# Side-chain replacements in a minibinder for a YlxR domain-containing protein

The target was a YlxR domain-containing protein from Mycobacteriales: MVHSDPSLHREKPPMRTCVGCRQCRPAAELVRLVADTGSRPPVVVIDHRKTMSGRGAWLHPDPECLGTAVQRKAFARAFRIGGLTVDSELLRREIESVATQRGRHKPATEEQVAEDMSTP

The starting design was a 64-residue helical minibinder: ENKIIKFLKLTLEEEDTKEFISYLKKKGIGLSDSKENYRKILKLIDDKMGIEFDDSDIKEIESL

Structure prediction before any mutation:
């Protein structure tokens, strides 16, 4: 299989940095936020299908990362759109919904983490 | 009036701009006015700050 060639077999997942905590993680662990300029006023929304054009900001679906990004005005500066609205409460609820949906396949629970930590 | 500096000031808050400029100096990355260097700079902003850019942002820098 030609597409299985090691030079083509770069299985490194796409990596993005969270605008909140500034850690680089696989994009699948983050949400992409964009400015929806079709609304009035323009608003920051989650680009669930990752198909919207323009600048993106990537964020853990986590209240701490959202809070940090809002505090430093990361979205206003990144998107540079006059009148842009950042509804942090709405975004928080939407982010929590994403985390819950992904939680059906979440990583090891406290139990497994405790087992790993107790190995040494 | 370097175009990269203008772009950084528009895109990042003042403190982040200063830190990013210092970061560029530390990495030995110049502020040359070329599309190749603009892509490098945009990639570094993405890597450090989490802001994803596209080709329209290259054209924005060129127009500053």

The site was rich in arginine. The target's strands supplied Arg16, Arg22 and Arg32, along with Thr17, Gly56 and Trp58; its helical parts supplied Arg72, Arg77 and Ala78, and its loops Gly54, Arg55 and Arg80. Every arginine named below belonged to the target, and every replacement was made in the binder, on the running best at the time. All structures and effects on binding came from computer modelling, and none was measured.

1. Thr11→Ile was predicted to improve binding by a wide margin. In the binder's first helix, threonine had only grazed the target, whereas isoleucine packed against Arg80. The binder's Phe7 took over from Leu10 against that arginine, and its Asp57 gained a salt bridge to it. A larger nonpolar side chain plausibly suited the hydrocarbon stretch of Arg80. This design became the running best.

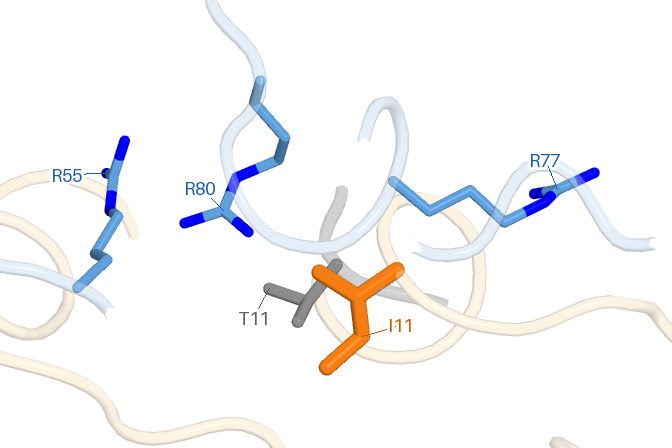
Thr11→Ile is shown with target Arg55, Arg77 and Arg80, the old side chain in gray, the new one in orange and the target's residues in blue. Dashes in these pictures mark polar contacts in a single prediction; the text counts only contacts that most of the models share.

2. Phe7→Gln + Ile11→Val underperformed badly in silico and was dropped. Valine still rested on Arg80, but glutamine, a helical turn away, lost the ring's contact there. The binder's Asp46 and Glu52 also lost their salt bridges to Arg16. Less nonpolar surface beside Arg80 may have mattered, though neither replacement was tested alone.

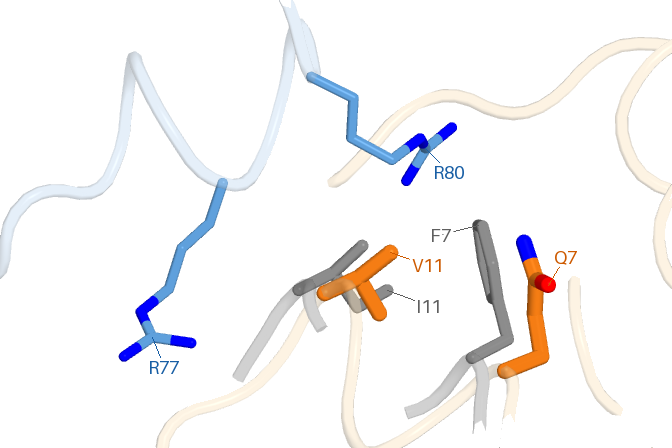
Phe7→Gln + Ile11→Val is shown with target Arg77 and Arg80.

3. Glu15→Lys + Asp54→Glu was favored by the calculation. Position 15, in the second helix, had no lasting target contact either way. In the binder's loop, Glu54 kept the packing against target Gly54 and added a hydrogen bond to its backbone, perhaps through longer reach. The binder's Phe53 settled against Arg55 and Leu10 returned to Arg80, which Phe7 and Asp57 released. The credit could not be divided, and both replacements joined the running best.

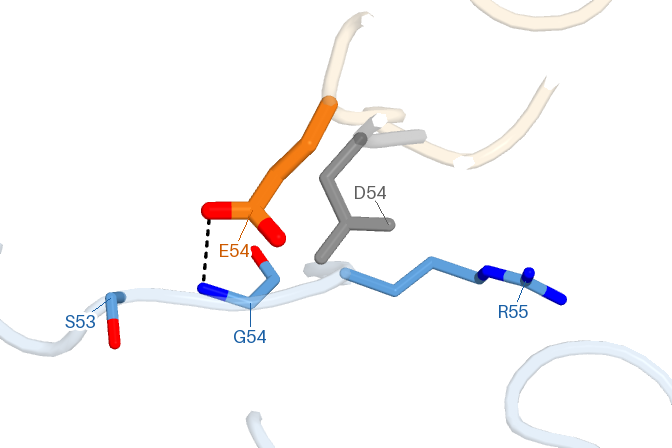
Asp54→Glu is shown with target Ser53, Gly54 and Arg55.

4. Asp46→Gln + Lys48→Asp was far inferior by the score. In the third helix, Asp46 had formed a salt bridge with Arg16, which neutral glutamine hardly reached, and the binder's Glu52 stopped packing against that arginine. Position 48 stayed at the fringe of the interface. The missing charge pair seemed the likelier cause, and neither replacement was kept.

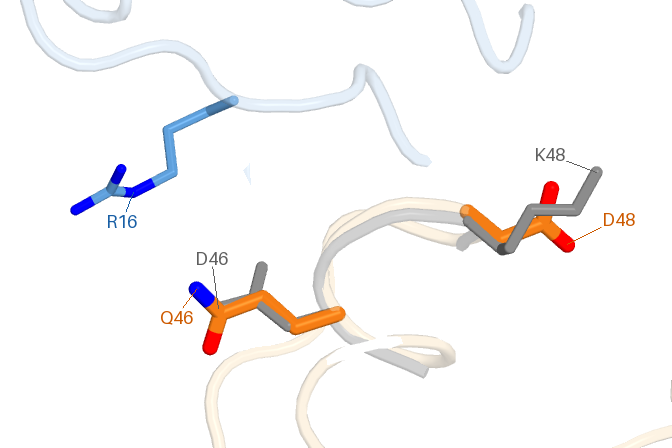
Asp46→Gln + Lys48→Asp is shown with target Arg16.

5. Leu10→Phe left predicted binding about the same. Both side chains lay against Arg80 from the first helix, and no other contact changed, suggesting that the ring offered nothing beyond what leucine provided. Leu10 stayed.

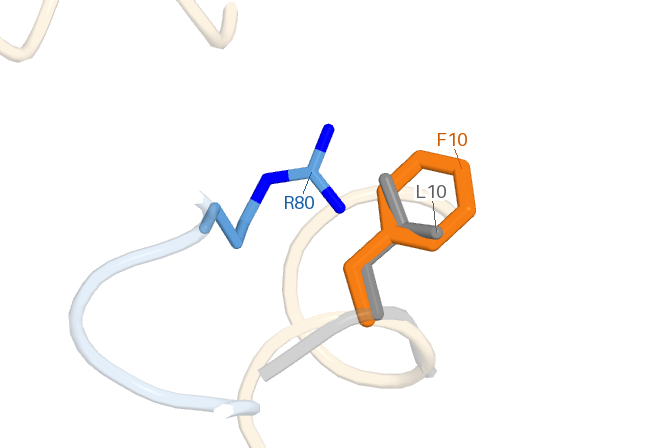
Leu10→Phe is shown with target Arg80.

6. Glu52→His was expected to hurt binding greatly. From the binder's loop, glutamate had formed salt bridges with Arg16 and Arg32, packed against Arg16 and target Gly56, and hydrogen-bonded to target Trp58. Histidine kept only the main-chain hydrogen bond with Gly56, and the bridge from binder Asp46 to Arg16 vanished too. A mostly neutral ring apparently could not substitute for a carboxylate shared by these arginines, and Glu52 was retained.

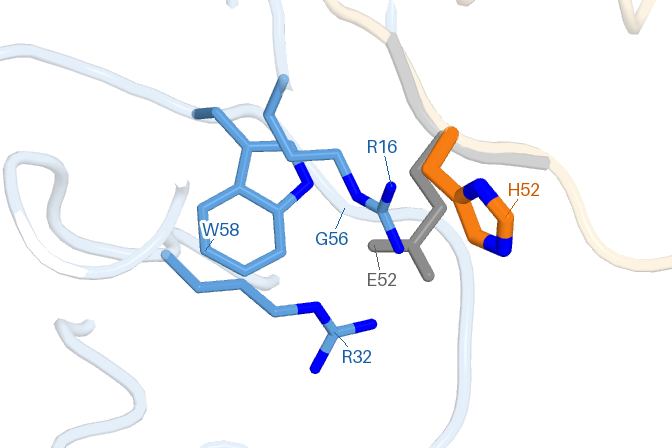
Glu52→His is shown with target Arg16, Arg32, Gly56 and Trp58.

7. Ile11→Thr + Asp16→Glu came out roughly level with the running best in silico. Threonine traded packing for a hydrogen bond to Arg80, and the binder's Leu10 gained a backbone hydrogen bond there. In the second helix, Glu16 kept the salt bridge to Arg22 and also reached Arg72. Given round 1, the longer acid may have offset the loss of isoleucine, but this round could not establish that. The pair was not adopted.

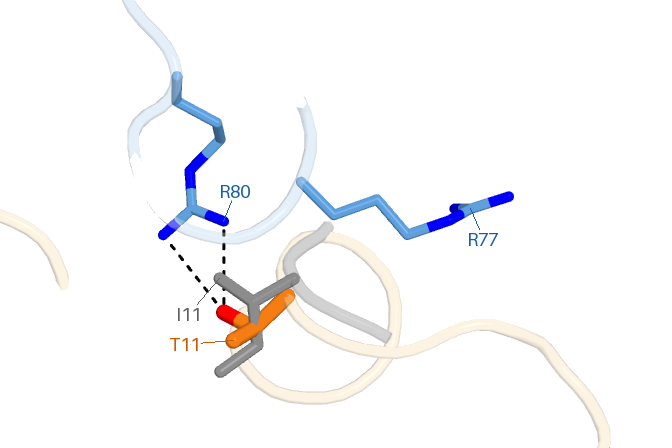
Ile11→Thr is shown with target Arg77 and Arg80.

8. Asp46→Trp + Gly50→Phe was strongly disfavored by the calculation and discarded. Asp46 had paired with Arg16, while Gly50, in the loop, had shared a main-chain hydrogen bond with target Trp58. The variant could not be placed reliably on the target, so its contacts were unknown. Lost charge and added bulk were both possible causes.

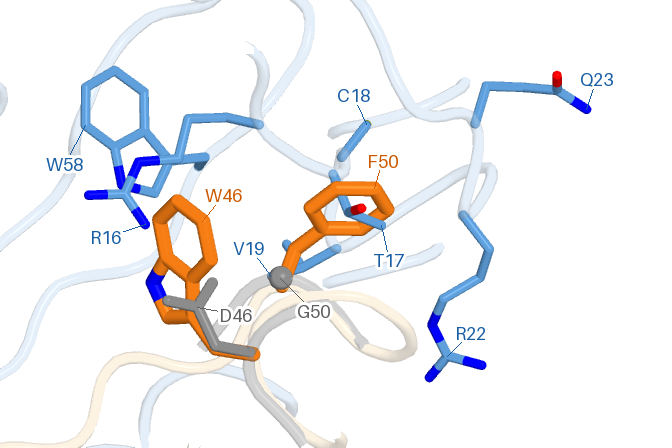
Asp46→Trp + Gly50→Phe is laid onto the earlier design's pose, with target residues including Arg16, Thr17, Arg22 and Trp58.

9. Phe53→Tyr was predicted to impair binding severely. The loop's phenylalanine had leaned on Arg55, but tyrosine scarcely met it. Although the binder's Glu52 and Glu54 gained hydrogen bonds involving the backbone, its Asp46 and Glu52 lost their bridges to Arg16. Accommodating the hydroxyl may have shifted the loop. Phe53 remained.

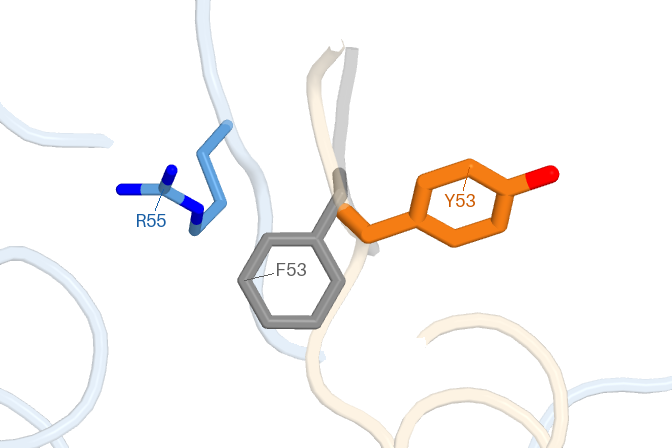
Phe53→Tyr is shown with target Arg55.

10. Lys48→Met + Glu54→Asp substantially underperformed the running best in silico and was set aside. Methionine, like lysine, only brushed target Thr17 and Arg22. Aspartate still packed against target Gly54 but lost the hydrogen bond, and the other contact shifts of round 3 were reversed. That pointed toward side-chain length at position 54, without excluding a cost from methionine.

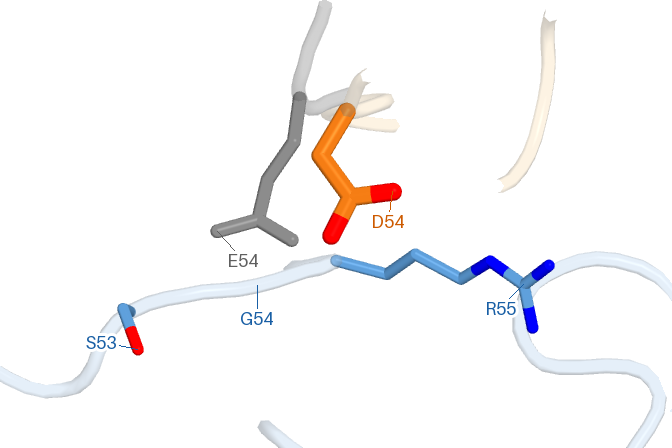
Glu54→Asp is shown with target Ser53, Gly54 and Arg55.

11. With Gly50→Tyr + Glu52→Asp, the design was markedly inferior by the score. Tyrosine preserved the main-chain bond to target Trp58 and added packing against target Thr17, Val19 and Arg22. The shorter acid held Arg32 but lost Arg16. Meanwhile the binder's Asp46, Asp47 and Met49 lost their respective contacts with target Arg16, Thr17 and Arg22, as though the ring had displaced the third helix. Either replacement could have been responsible, and both were dropped.

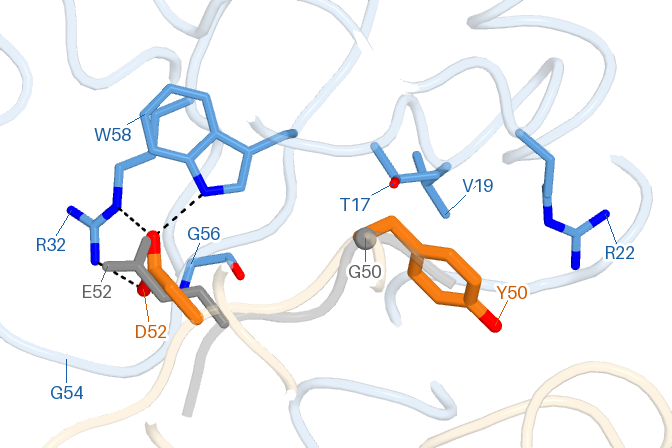
Gly50→Tyr + Glu52→Asp is shown with target residues including Thr17, Val19, Arg22, Arg32 and Trp58.

12. Glu52→Lys was heavily disfavored by the calculation. In place of glutamate's network with Arg16 and Arg32, there was no dependable binding arrangement to inspect. A positive charge was presumably repelled by those arginines, consistent with the need for an acid suggested by round 6. The running best stood.

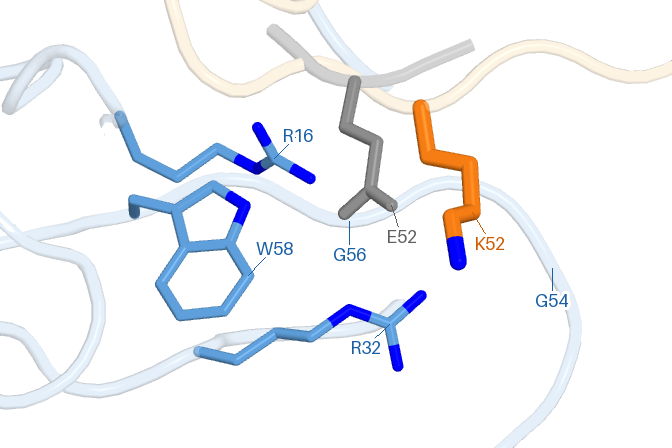
Glu52→Lys is shown with target Arg16, Arg32, Gly54, Gly56 and Trp58.

13. Lys9→Leu + Glu60→Leu was expected to hurt binding considerably and was not kept. Position 9 merely skimmed Arg77 before and after. In the fourth helix, Leu60 still lay against Arg80 but could not make glutamate's salt bridges to Arg55 and Arg80. The binder's Glu52 also let go of Arg16, and its Phe53 of Arg55. Removing the acid was the more plausible cause, though it was not isolated.

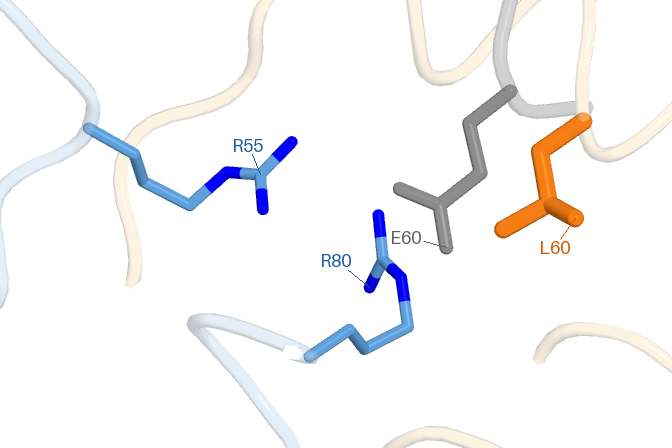
Glu60→Leu is shown with target Arg55 and Arg80.

14. Glu13→Lys + Asp47→Pro underperformed sharply in silico and was rejected. Glu13 had sat in a loop at the edge of Arg72 and Arg77, and Asp47 had made a backbone hydrogen bond to target Thr17. No trustworthy placement emerged for the variant. Proline might have distorted the third helix, and both replacements made the binder less negative opposite a positive surface.

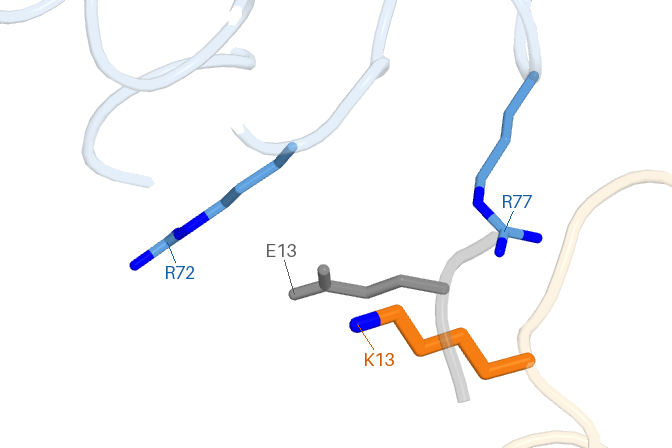
Glu13→Lys is shown with target Arg72 and Arg77.

15. Leu12→Gln was predicted to impair binding greatly. This loop position went from a glancing contact with Arg77 to a backbone hydrogen bond with it. Farther off, the binder's Glu52 gained a hydrogen bond to target Gly56 but lost Arg16, and its Phe53 left Arg55. The local contacts did not explain those shifts or the outcome. Leu12 was retained.

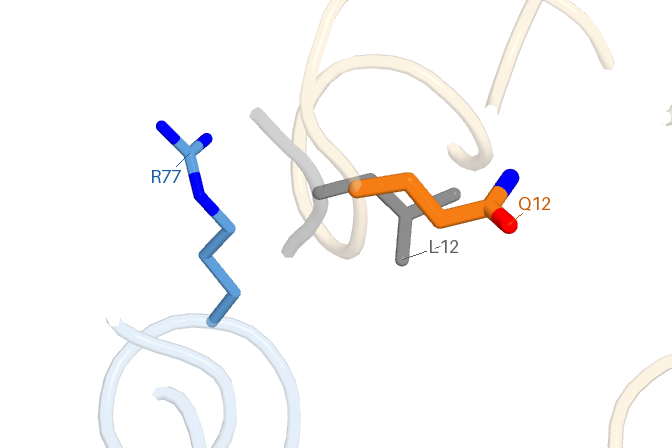
Leu12→Gln is shown with target Arg77.

16. Gly50→Trp proved far inferior by the score and was discarded. Glycine had bonded through its main chain to target Trp58, whereas the variant had no reliable position on the target. Together with rounds 8 and 11, this suggested that a large ring could not fit here without disturbing the surrounding interface.

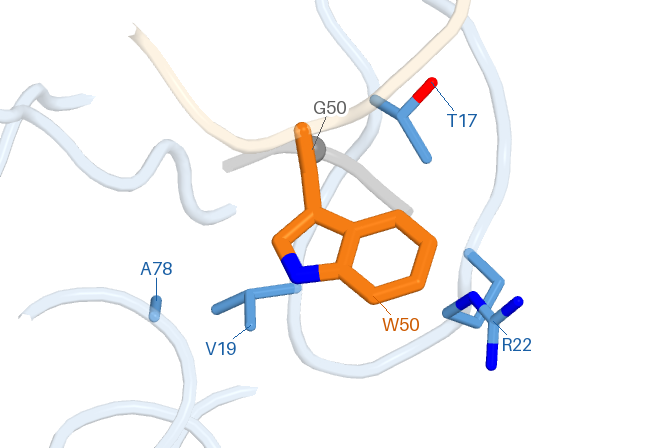
Gly50→Trp is shown with target Thr17, Val19, Arg22 and Ala78.

The overall best was the design from round 3, carrying Thr11→Ile + Glu15→Lys + Asp54→Glu. It far outperformed the starting design in silico, and its interface was predicted with confidence.

Its sequence was: ENKIIKFLKLILEEKDTKEFISYLKKKGIGLSDSKENYRKILKLIDDKMGIEFEDSDIKEIESL

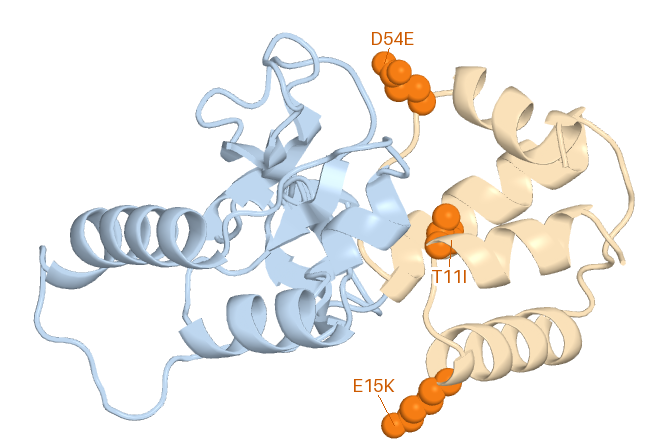
The whole final complex is shown with the target in pale blue, the binder in pale orange and the side chains that differ from the start as orange spheres.

The predictions favored a binder that met the target's arginines with well-placed acids. The clearest case was the binder's Glu52, which bridged Arg16 and Arg32 and hydrogen-bonded to target Gly56 and Trp58. Among the binder's other acids, Asp46 paired with Arg16, Asp16 with Arg22, Asp57 with Arg55, and Glu60 with Arg55 and Arg80. Glutamate appeared preferable to aspartate at position 54, where it reached the target's backbone, although that evidence came only from paired replacements.

They also favored nonpolar binder side chains against the arginines: isoleucine at 11 and leucine or phenylalanine at 10 on Arg80, and phenylalanine at 53 on Arg55. The binder's Met49 and Ile51 added packing but were never varied. The calculations argued for keeping glycine at 50 and leucine at 12, and against aromatic bulk at 50, tyrosine at 53, and histidine or lysine at 52. Less certainly, since these came in pairs, they disfavored removing the acids at 46 and 60, shortening the acid at 52, and placing proline at 47.